The starting design was a helical minibinder of 94 residues, set against an archaeal protein containing a tyrosine-specific protein phosphatase domain.

Target sequence: MVSKILDHLYLGDAVDAMKFEGEIICVMQEIPKFEKEKAYWIPIIRTKGKNPIDWDRLIGEQEVDVTALPHQLDLVADLIDKNIKQNKDVLVHCMASIERSPLTIVYYLHKRKNMGYNEAYSYVKKIHPTASNRLNWLNLSYDEVTS

Starting binder: NLKEVLEEAEEAAQDIVYSGNISYESVKEFIEEYYEEFLEHLEDNEEAREKLDEIYRESIEKLEEYSKKEYPEIHNPSELSSFIVKLFKLADAL

Modelled complex:
């Protein structure tokens, strides 16, 4: 089930993406062979190493050296703004909507809707309770996190 | 054999994505490399070679066309995966 974050802005998983009729932005690194041809695939993290841990192991309590990609996050933010300005529904999704797509939404709310990072995460968490806090992937300074 | 080429292509594409190096150059180099690898396994199959050439040309043309659009980098990952899917479909038809 998709979570409505703002008017026209939705958060969900891969199953939600297969059903969603609006614009689709996939932010996972796994090649999304199931996606509609019109979907955007914009992976927003990288992992350190040659053979990254698959999704099941990431959920399985591993502390993986993961770095978010600010350039990719900015591209997603631009696409979100473009769709909202045109009154078009947009879904941001990853495989399970626990880490990557919630972080993408948190980043967007901070950069474009003038929310502090912790404020944005709390807002998303209330709407989408399975969201995990992955702000540490952004390599932020203390001042950036608390502002 | 073609199965091995496709498995190698998918692994290489995953490496590009997981490294975060999803540039126009890396996608173009990937397409050129796996076009050549796939072509080598179609030696005397003229029909398959012609279809592969069409896939290659279409993929490069789309990549170039998108490089001129607003936010060109949003298309790089999709062109990578589209090429792979087209190779799988060609192999399945053989």
């Amino acid at each position: 089930m998709v979570s409505k974050i703002l008017d026209h802005l939705y958060l969900g998983d891969a199953v939600d993406a297969m059903k969603f009729e609006g614009e689709i932005i996939c932010v996972m690194q796994e090649i999304p062979k199931f996606e509609k041809e019109k979907a955007y695939w914009i992976p927003i993290i990288r992992t350190k190493g040659k053979n990254p841990i698959d999704w099941d192991r990431l959920i399985g309590e591993q502390e993986v050296d993961v770095t978010a990609l600010p350039h990719q996050l900015d591209l997603v933010a631009d696409l979100i703004d473009k769709n909202i300005k045109q009154n078009k529904d947009v879904l941001v999704h990853c495989m399970a909507s626990i880490e990557r797509s919630p972080l993408t939404i948190v980043y967007y709310l901070h950069k474009r809707k003038n929310m502090g990072y912790n404020e944005a995460y709390s807002y998303v968490k209330k709407i989408h309770p399975t969201a995990s806090n992955r702000l540490n992937w952004l390599n932020l300074s203390y001042d950036e996190v608390t502002s | 054999n073609l199965k091995e080429v496709l498995e190698e292509a998918e692994e290489a594409a995953q490496d590009i994505v997981y490294s975060g190096n999803i540039s126009y150059e890396s996608v173009k180099e990937f397409i050129e490399e796996y076009y050549e690898e796939f072509l080598e396994h179609l030696e005397d199959n003229e029909e398959a070679r012609e279809k592969l050439d069409e896939i290659y040309r279409e993929s490069i043309e789309k990549l170039e066309e998108y490089s001129k659009k607003e936010y060109p980098e949003i298309h790089n990952p999709s062109e990578l995966s589209s090429f792979i899917v087209k190779l799988f479909k060609l192999a399945d038809a053989l």

The binder docked mainly through helices 1 and 4. On helix 1, E10 formed a salt bridge with target K33, while V17 and Y18 lay around target Q29, W41, P43 and P52. On helix 4, I74, H75, P77 and S81 covered the target strand from Y40 to P43, and the nearby loop residue Y71 leaned on target L75. All structures and effects described here came from computation, not from experiment.

## Mutant 1: position 17

Swapping V to A at position 17 had an essentially neutral predicted effect, so the starting design stayed. Valine had touched target Q29, W41 and P43, whereas alanine reached only W41. The two extra methyl groups apparently contributed little in this setting.

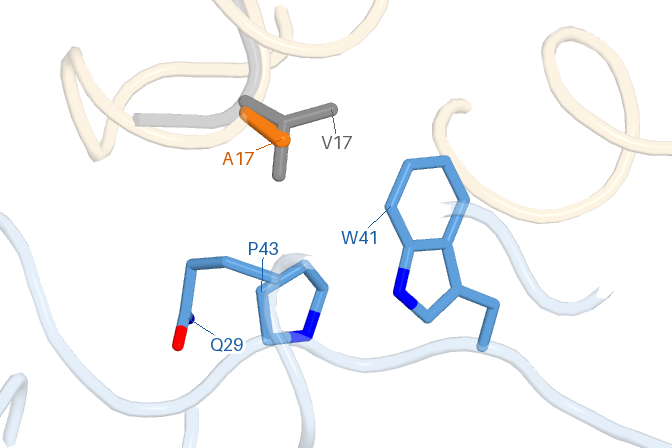
V to A at position 17 beside target Q29, W41 and P43, with the old side chain gray, the new one orange and target residues blue. Here and below, any dashes link polar atoms that lie close in one sampled model; the discussion ignores those that don't recur across predictions.

## Mutant 2: positions 71, 74, 78 and 81

Four swaps came together: Y to M at position 71, I to V at 74, S to T at 78 and S to G at 81. The predicted effect was strongly positive, giving a new best design so far.

M71 lay along target D78, L79 and K82, while V74 kept target Y40 and took over L75 from the old tyrosine. T78 met target Y40 and hydrogen-bonded to the backbone of W41, which serine had only grazed. G81 made little contact. Better-fitting nonpolar groups and the new bonds plausibly helped, but no swap was tested alone.

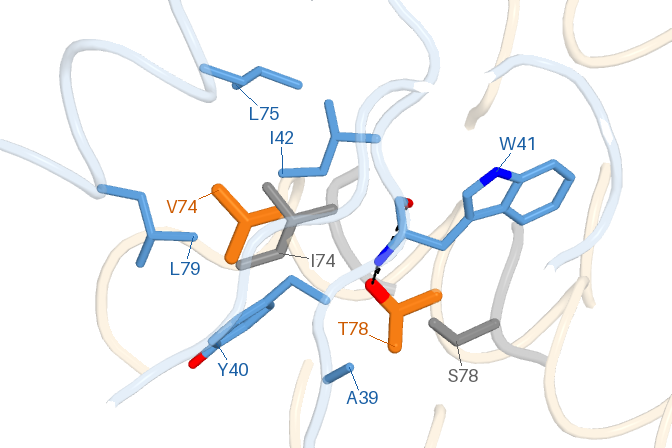
I to V at position 74 and S to T at 78, with target A39 to I42, L75 and L79.

## Mutant 3: positions 18 and 74

Y to Q at position 18 with V to W at 74 left the prediction about level, and neither was kept. Q18 added a hydrogen bond to the target T47 backbone, and tryptophan extended to target D78, L79 and K82. However, binder M71 lost target K82 and binder E10 lost its salt bridge, so gains and losses may have cancelled.

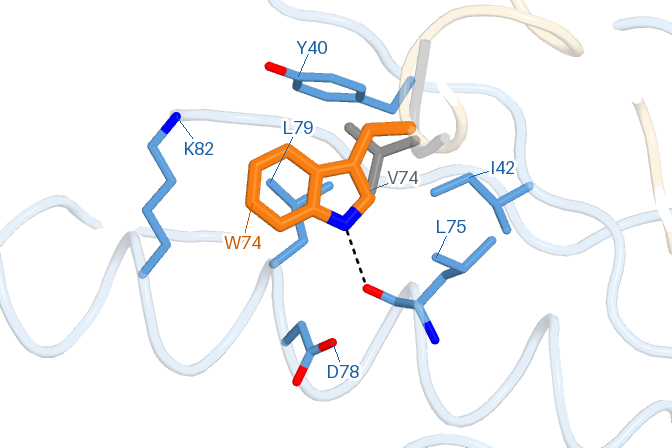
V to W at position 74, with target Y40, I42, L75, D78, L79 and K82.

## Mutant 4: positions 10 and 75

For E to D at position 10 and H to M at 75, the predicted effect was strongly negative, and both were discarded. Aspartate, one carbon shorter, gave up target I31 and the K33 salt bridge and touched I53 instead. Methionine met target Y40 just as histidine had. The shorter acid may have mattered, but its share could not be separated from methionine's.

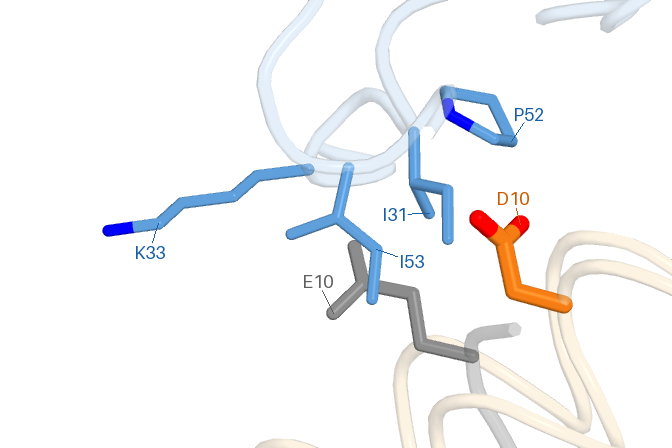
E to D at position 10, with target I31, K33, P52 and I53.

## Mutant 5: positions 18 and 46

Y to L at position 18 and E to P at 46 had a positive predicted effect, and both were carried forward. Tyrosine had rested on target R46, whereas leucine met target P52. Binder position 46, in helix 3, had no lasting contact before or after. The contacts alone did not explain the gain.

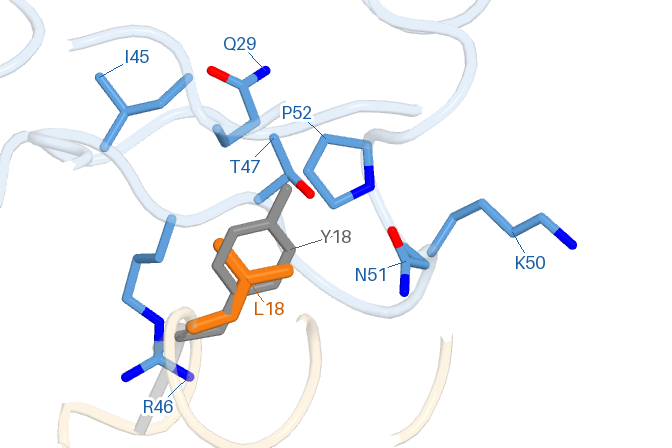
Y to L at position 18, with target Q29, I45 to T47 and K50 to P52.

## Mutant 6: position 82

The single swap S to R at position 82 was positive in its predicted effect and joined the best design so far. Serine had made no stable contact. Arginine lay against target F34 and hydrogen-bonded to the backbone of E37 and A39, probably because its long chain could bring donors to those carbonyls. Binder T78 and V85 also gained target F34. Binder E10 lost its salt bridge, suggesting that this pair was dispensable.

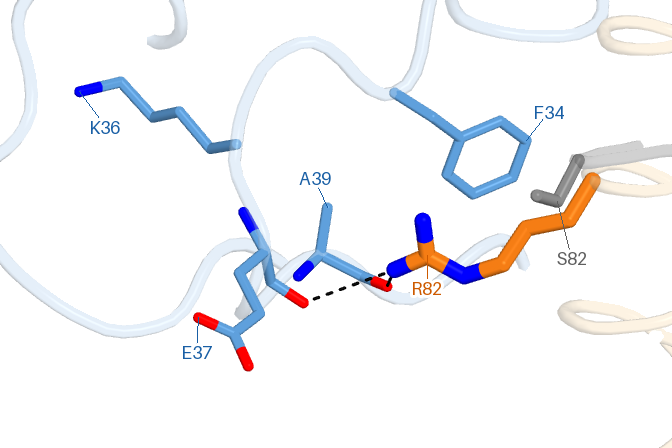
S to R at position 82, with target F34, K36, E37 and A39.

## Mutant 7: positions 17 and 77

V to A at position 17 returned, now with P to S at 77. The predicted effect was positive, and both stayed.

Proline had rested on target W41 and I42, while serine hydrogen-bonded to the W41 backbone. A17 kept target P43, added W41 and bonded through its own backbone to Q72. Binder L18 also gained target P43 and I45. The smaller residues may have let helix 1 settle closer. Alanine alone had been neutral in the starting design, hinting that serine or the changed surroundings mattered.

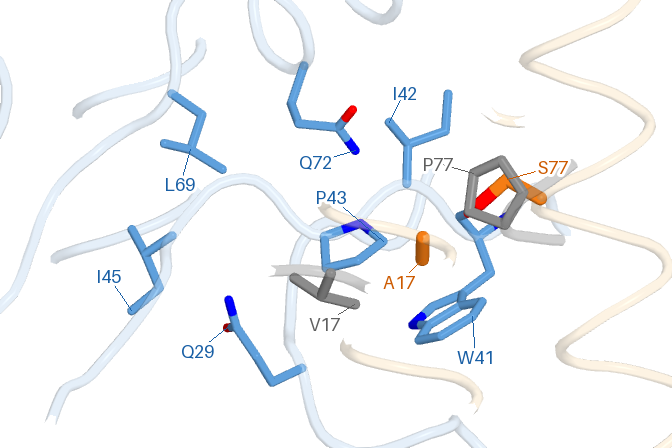
V to A at position 17 and P to S at 77, with target residues including W41, I42, P43 and Q72.

## Mutant 8: positions 18 and 77

Two reversions, L to Y at position 18 and S to P at 77, had a negative predicted effect and were dropped. Leucine had nestled among target P43, I45, R46, L69 and Q72, but tyrosine touched only Q29 and R46. Proline, which has no hydrogen-bond donor, lost the bond to target W41. Backbone bonds from binder A17 and G20 also vanished, suggesting that the close seating of helix 1 had come undone.

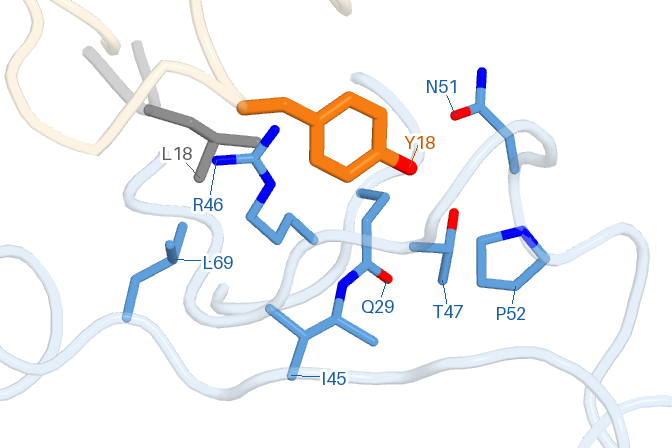
L to Y at position 18, with target residues including Q29, I45, R46 and L69.

## Mutant 9: positions 84 and 85

With I to A at position 84 and V to S at 85, the predicted effect was positive, making this the best design so far. A84 largely withdrew from target I31, which binder F88 now covered. Where valine had simply leaned on target K33, serine hydrogen-bonded to the backbone of P32 and K33 and touched F34. A small hydroxyl seemed well suited to this loop, though either swap could have contributed.

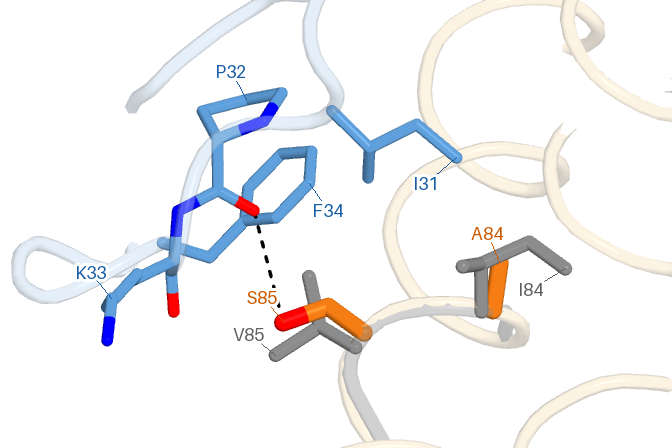
I to A at position 84 and V to S at 85, with target I31 to F34.

## Mutant 10: positions 73 and 80

E to K at position 73 plus L to W at 80 produced a large negative predicted effect, so neither was retained. Lysine still touched target L75 but lacked glutamate's hydrogen bond to H71. Tryptophan met target W41 as leucine had, yet binder A17 and L18 lost contacts. The charge reversal, crowding by the large ring, or both could have been responsible.

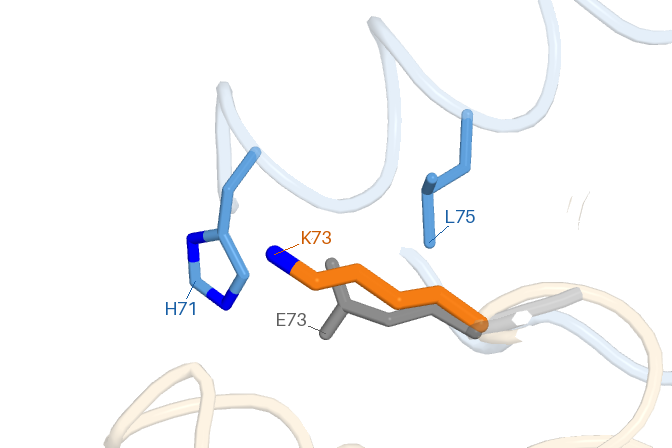
E to K at position 73, with target H71 and L75.

## Mutant 11: positions 17, 18, 20 and 89

This mutant combined A to M at position 17, L to Y at 18, G to S at 20 and K to L at 89. Its predicted effect was negative, and it was set aside. M17 and S20 preserved the earlier contacts. Tyrosine again lost target P43, I45 and the backbone bond to R46, and L89 gave up lysine's hold on target K33. Those two swaps were the likelier causes.

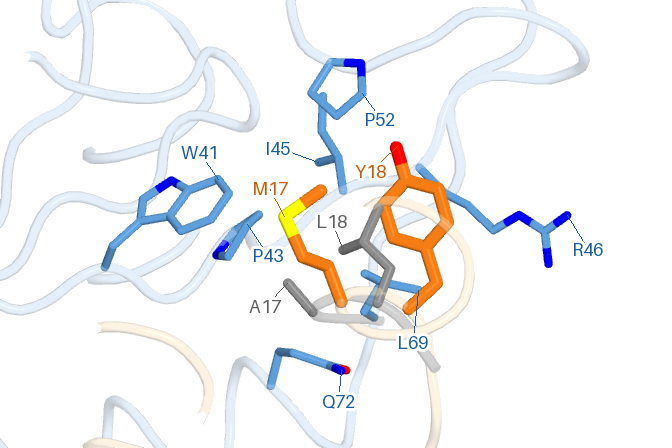
A to M at position 17 and L to Y at 18, with target residues including W41, P43, I45, R46 and L69.

## Mutant 12: position 80

L to V at position 80 was roughly neutral in the prediction, and leucine remained. Both side chains touched target W41, although binder L18 lost target I45 in the mutant. Either aliphatic residue seemed adequate beside the indole ring.

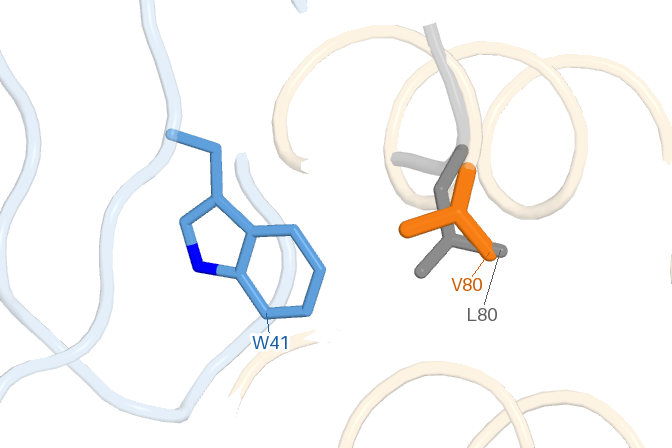
L to V at position 80, with target W41.

## Mutant 13: positions 73 and 74

After E to T at position 73 and V to M at 74, the predicted effect was sharply negative, and the pair was rejected. Threonine lost the hydrogen bond to target H71 and only brushed L75. Methionine kept target Y40, L75 and L79 but not I42. Binder G20 also lost its bond to target H71, so the release of that histidine was a plausible cause.

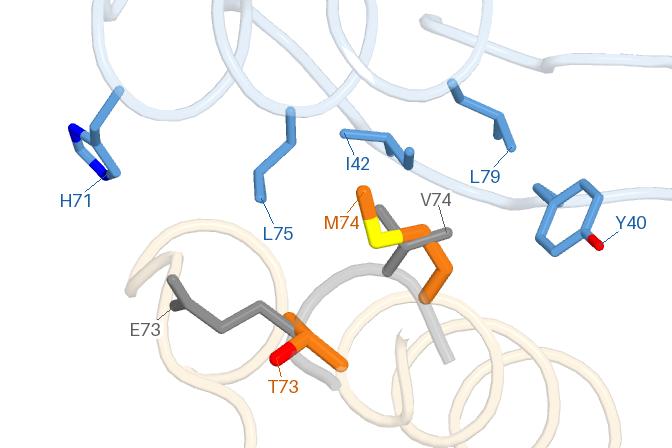
E to T at position 73 and V to M at 74, with target Y40, I42, H71, L75 and L79.

## Mutant 14: positions 18, 73, 80 and 85

The swaps were L to F at position 18, E to D at 73, L to M at 80 and S to G at 85. Their joint predicted effect was negative, leaving the best design so far unchanged. F18 gained a backbone bond to target H71 but, like tyrosine, missed P43 and I45. D73 kept the charge without the bond to target H71, suggesting that length mattered. M80 scarcely reached target W41, and G85 lost serine's hydrogen bonds.

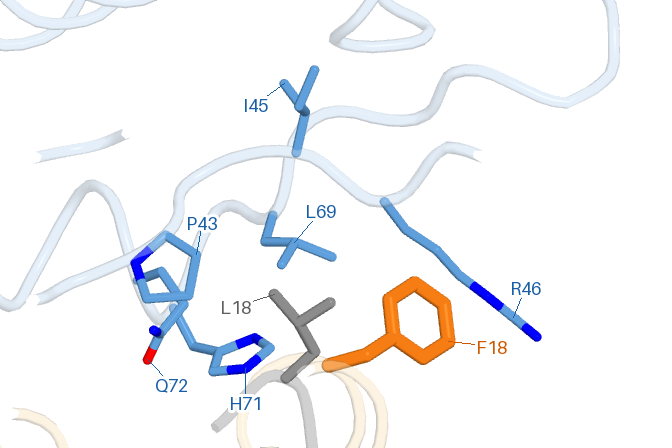
L to F at position 18, with target P43, I45, R46, L69, H71 and Q72.

## Mutant 15: positions 14 and 22

Q to L at position 14 and I to Y at 22 gave a negative predicted effect and went no further. Leucine traded a hydrogen bond to the target Q29 backbone for wider nonpolar contact, and tyrosine engaged target Q72 and L75, which isoleucine had only skimmed. Meanwhile, binder G20 and E73 both let go of target H71, a loss that may have outweighed the local gains.

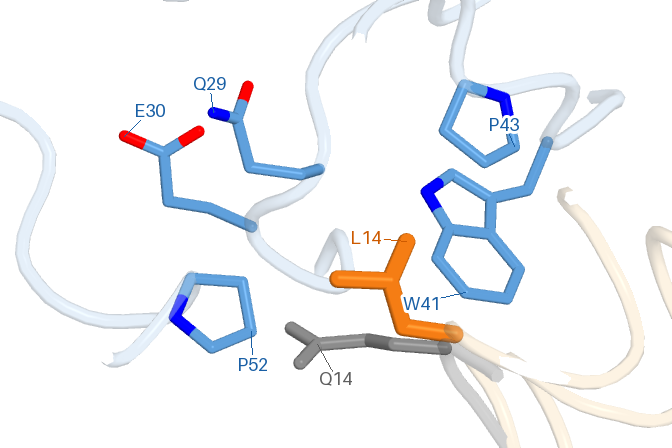
Q to L at position 14, with target Q29, E30, W41, P43 and P52.

## Mutant 16: positions 20 and 85

For G to V at position 20 with S to E at 85, the predicted effect was negligible, and neither was adopted. V20 retained the backbone bond to target H71. Glutamate lost serine's hydrogen bonds but lay against target I31, K33 and F34. That packing, with a new bond from binder S19 to target Q72, may have compensated.

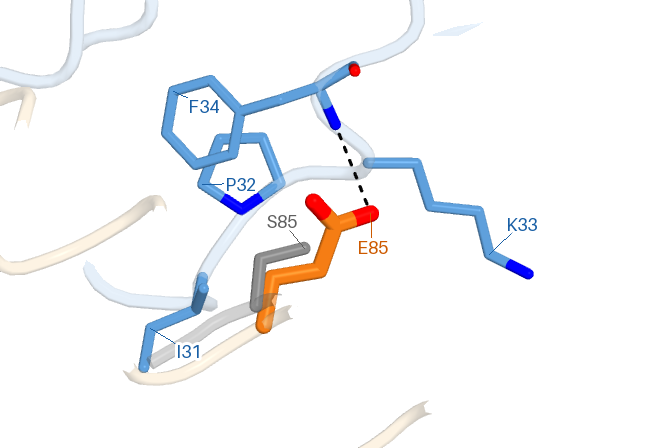
S to E at position 85, with target I31 to F34.

## What the predictions favored

The best design overall was mutant 9, which also carried the swaps of mutants 2, 5, 6 and 7. Their combined predicted effect relative to the start was strongly positive, and the interface was modelled with confidence.

Final binder: NLKEVLEEAEEAAQDIALSGNISYESVKEFIEEYYEEFLEHLEDNPEAREKLDEIYRESIEKLEEYSKKEMPEVHNSTELGRFASKLFKLADAL

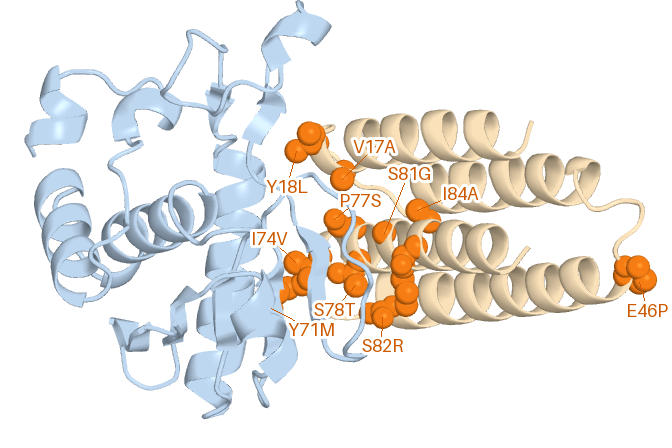
The whole final complex, with the target pale blue, the binder pale orange and side chains that differ from the start as orange spheres.

The predictions favored modest nonpolar side chains on the target's hydrophobic patches. Binder A17 and L80 sat on target W41, binder L18 among target P43, I45 and L69, and binder M71 and V74 along the target helix bearing L79. Around these, they favored polar groups able to reach exposed target backbone: small hydroxyls at binder positions 77, 78 and 85, and longer donors at 14, 82 and 89. Arginine at 82 was the only gain traced to a single swap. Glutamate at binder position 73 and the backbone at 20 held target H71.

The changes to avoid were aromatic rings at binder position 18 once helix 1 had settled, and replacement of binder E73, although each was tested only alongside other swaps. Extra bulk at binder position 74 or 80 never appeared in an improved mutant. Overall, the predictions favored a close fit that preserved hydrogen bonds over larger side chains that touched more surface.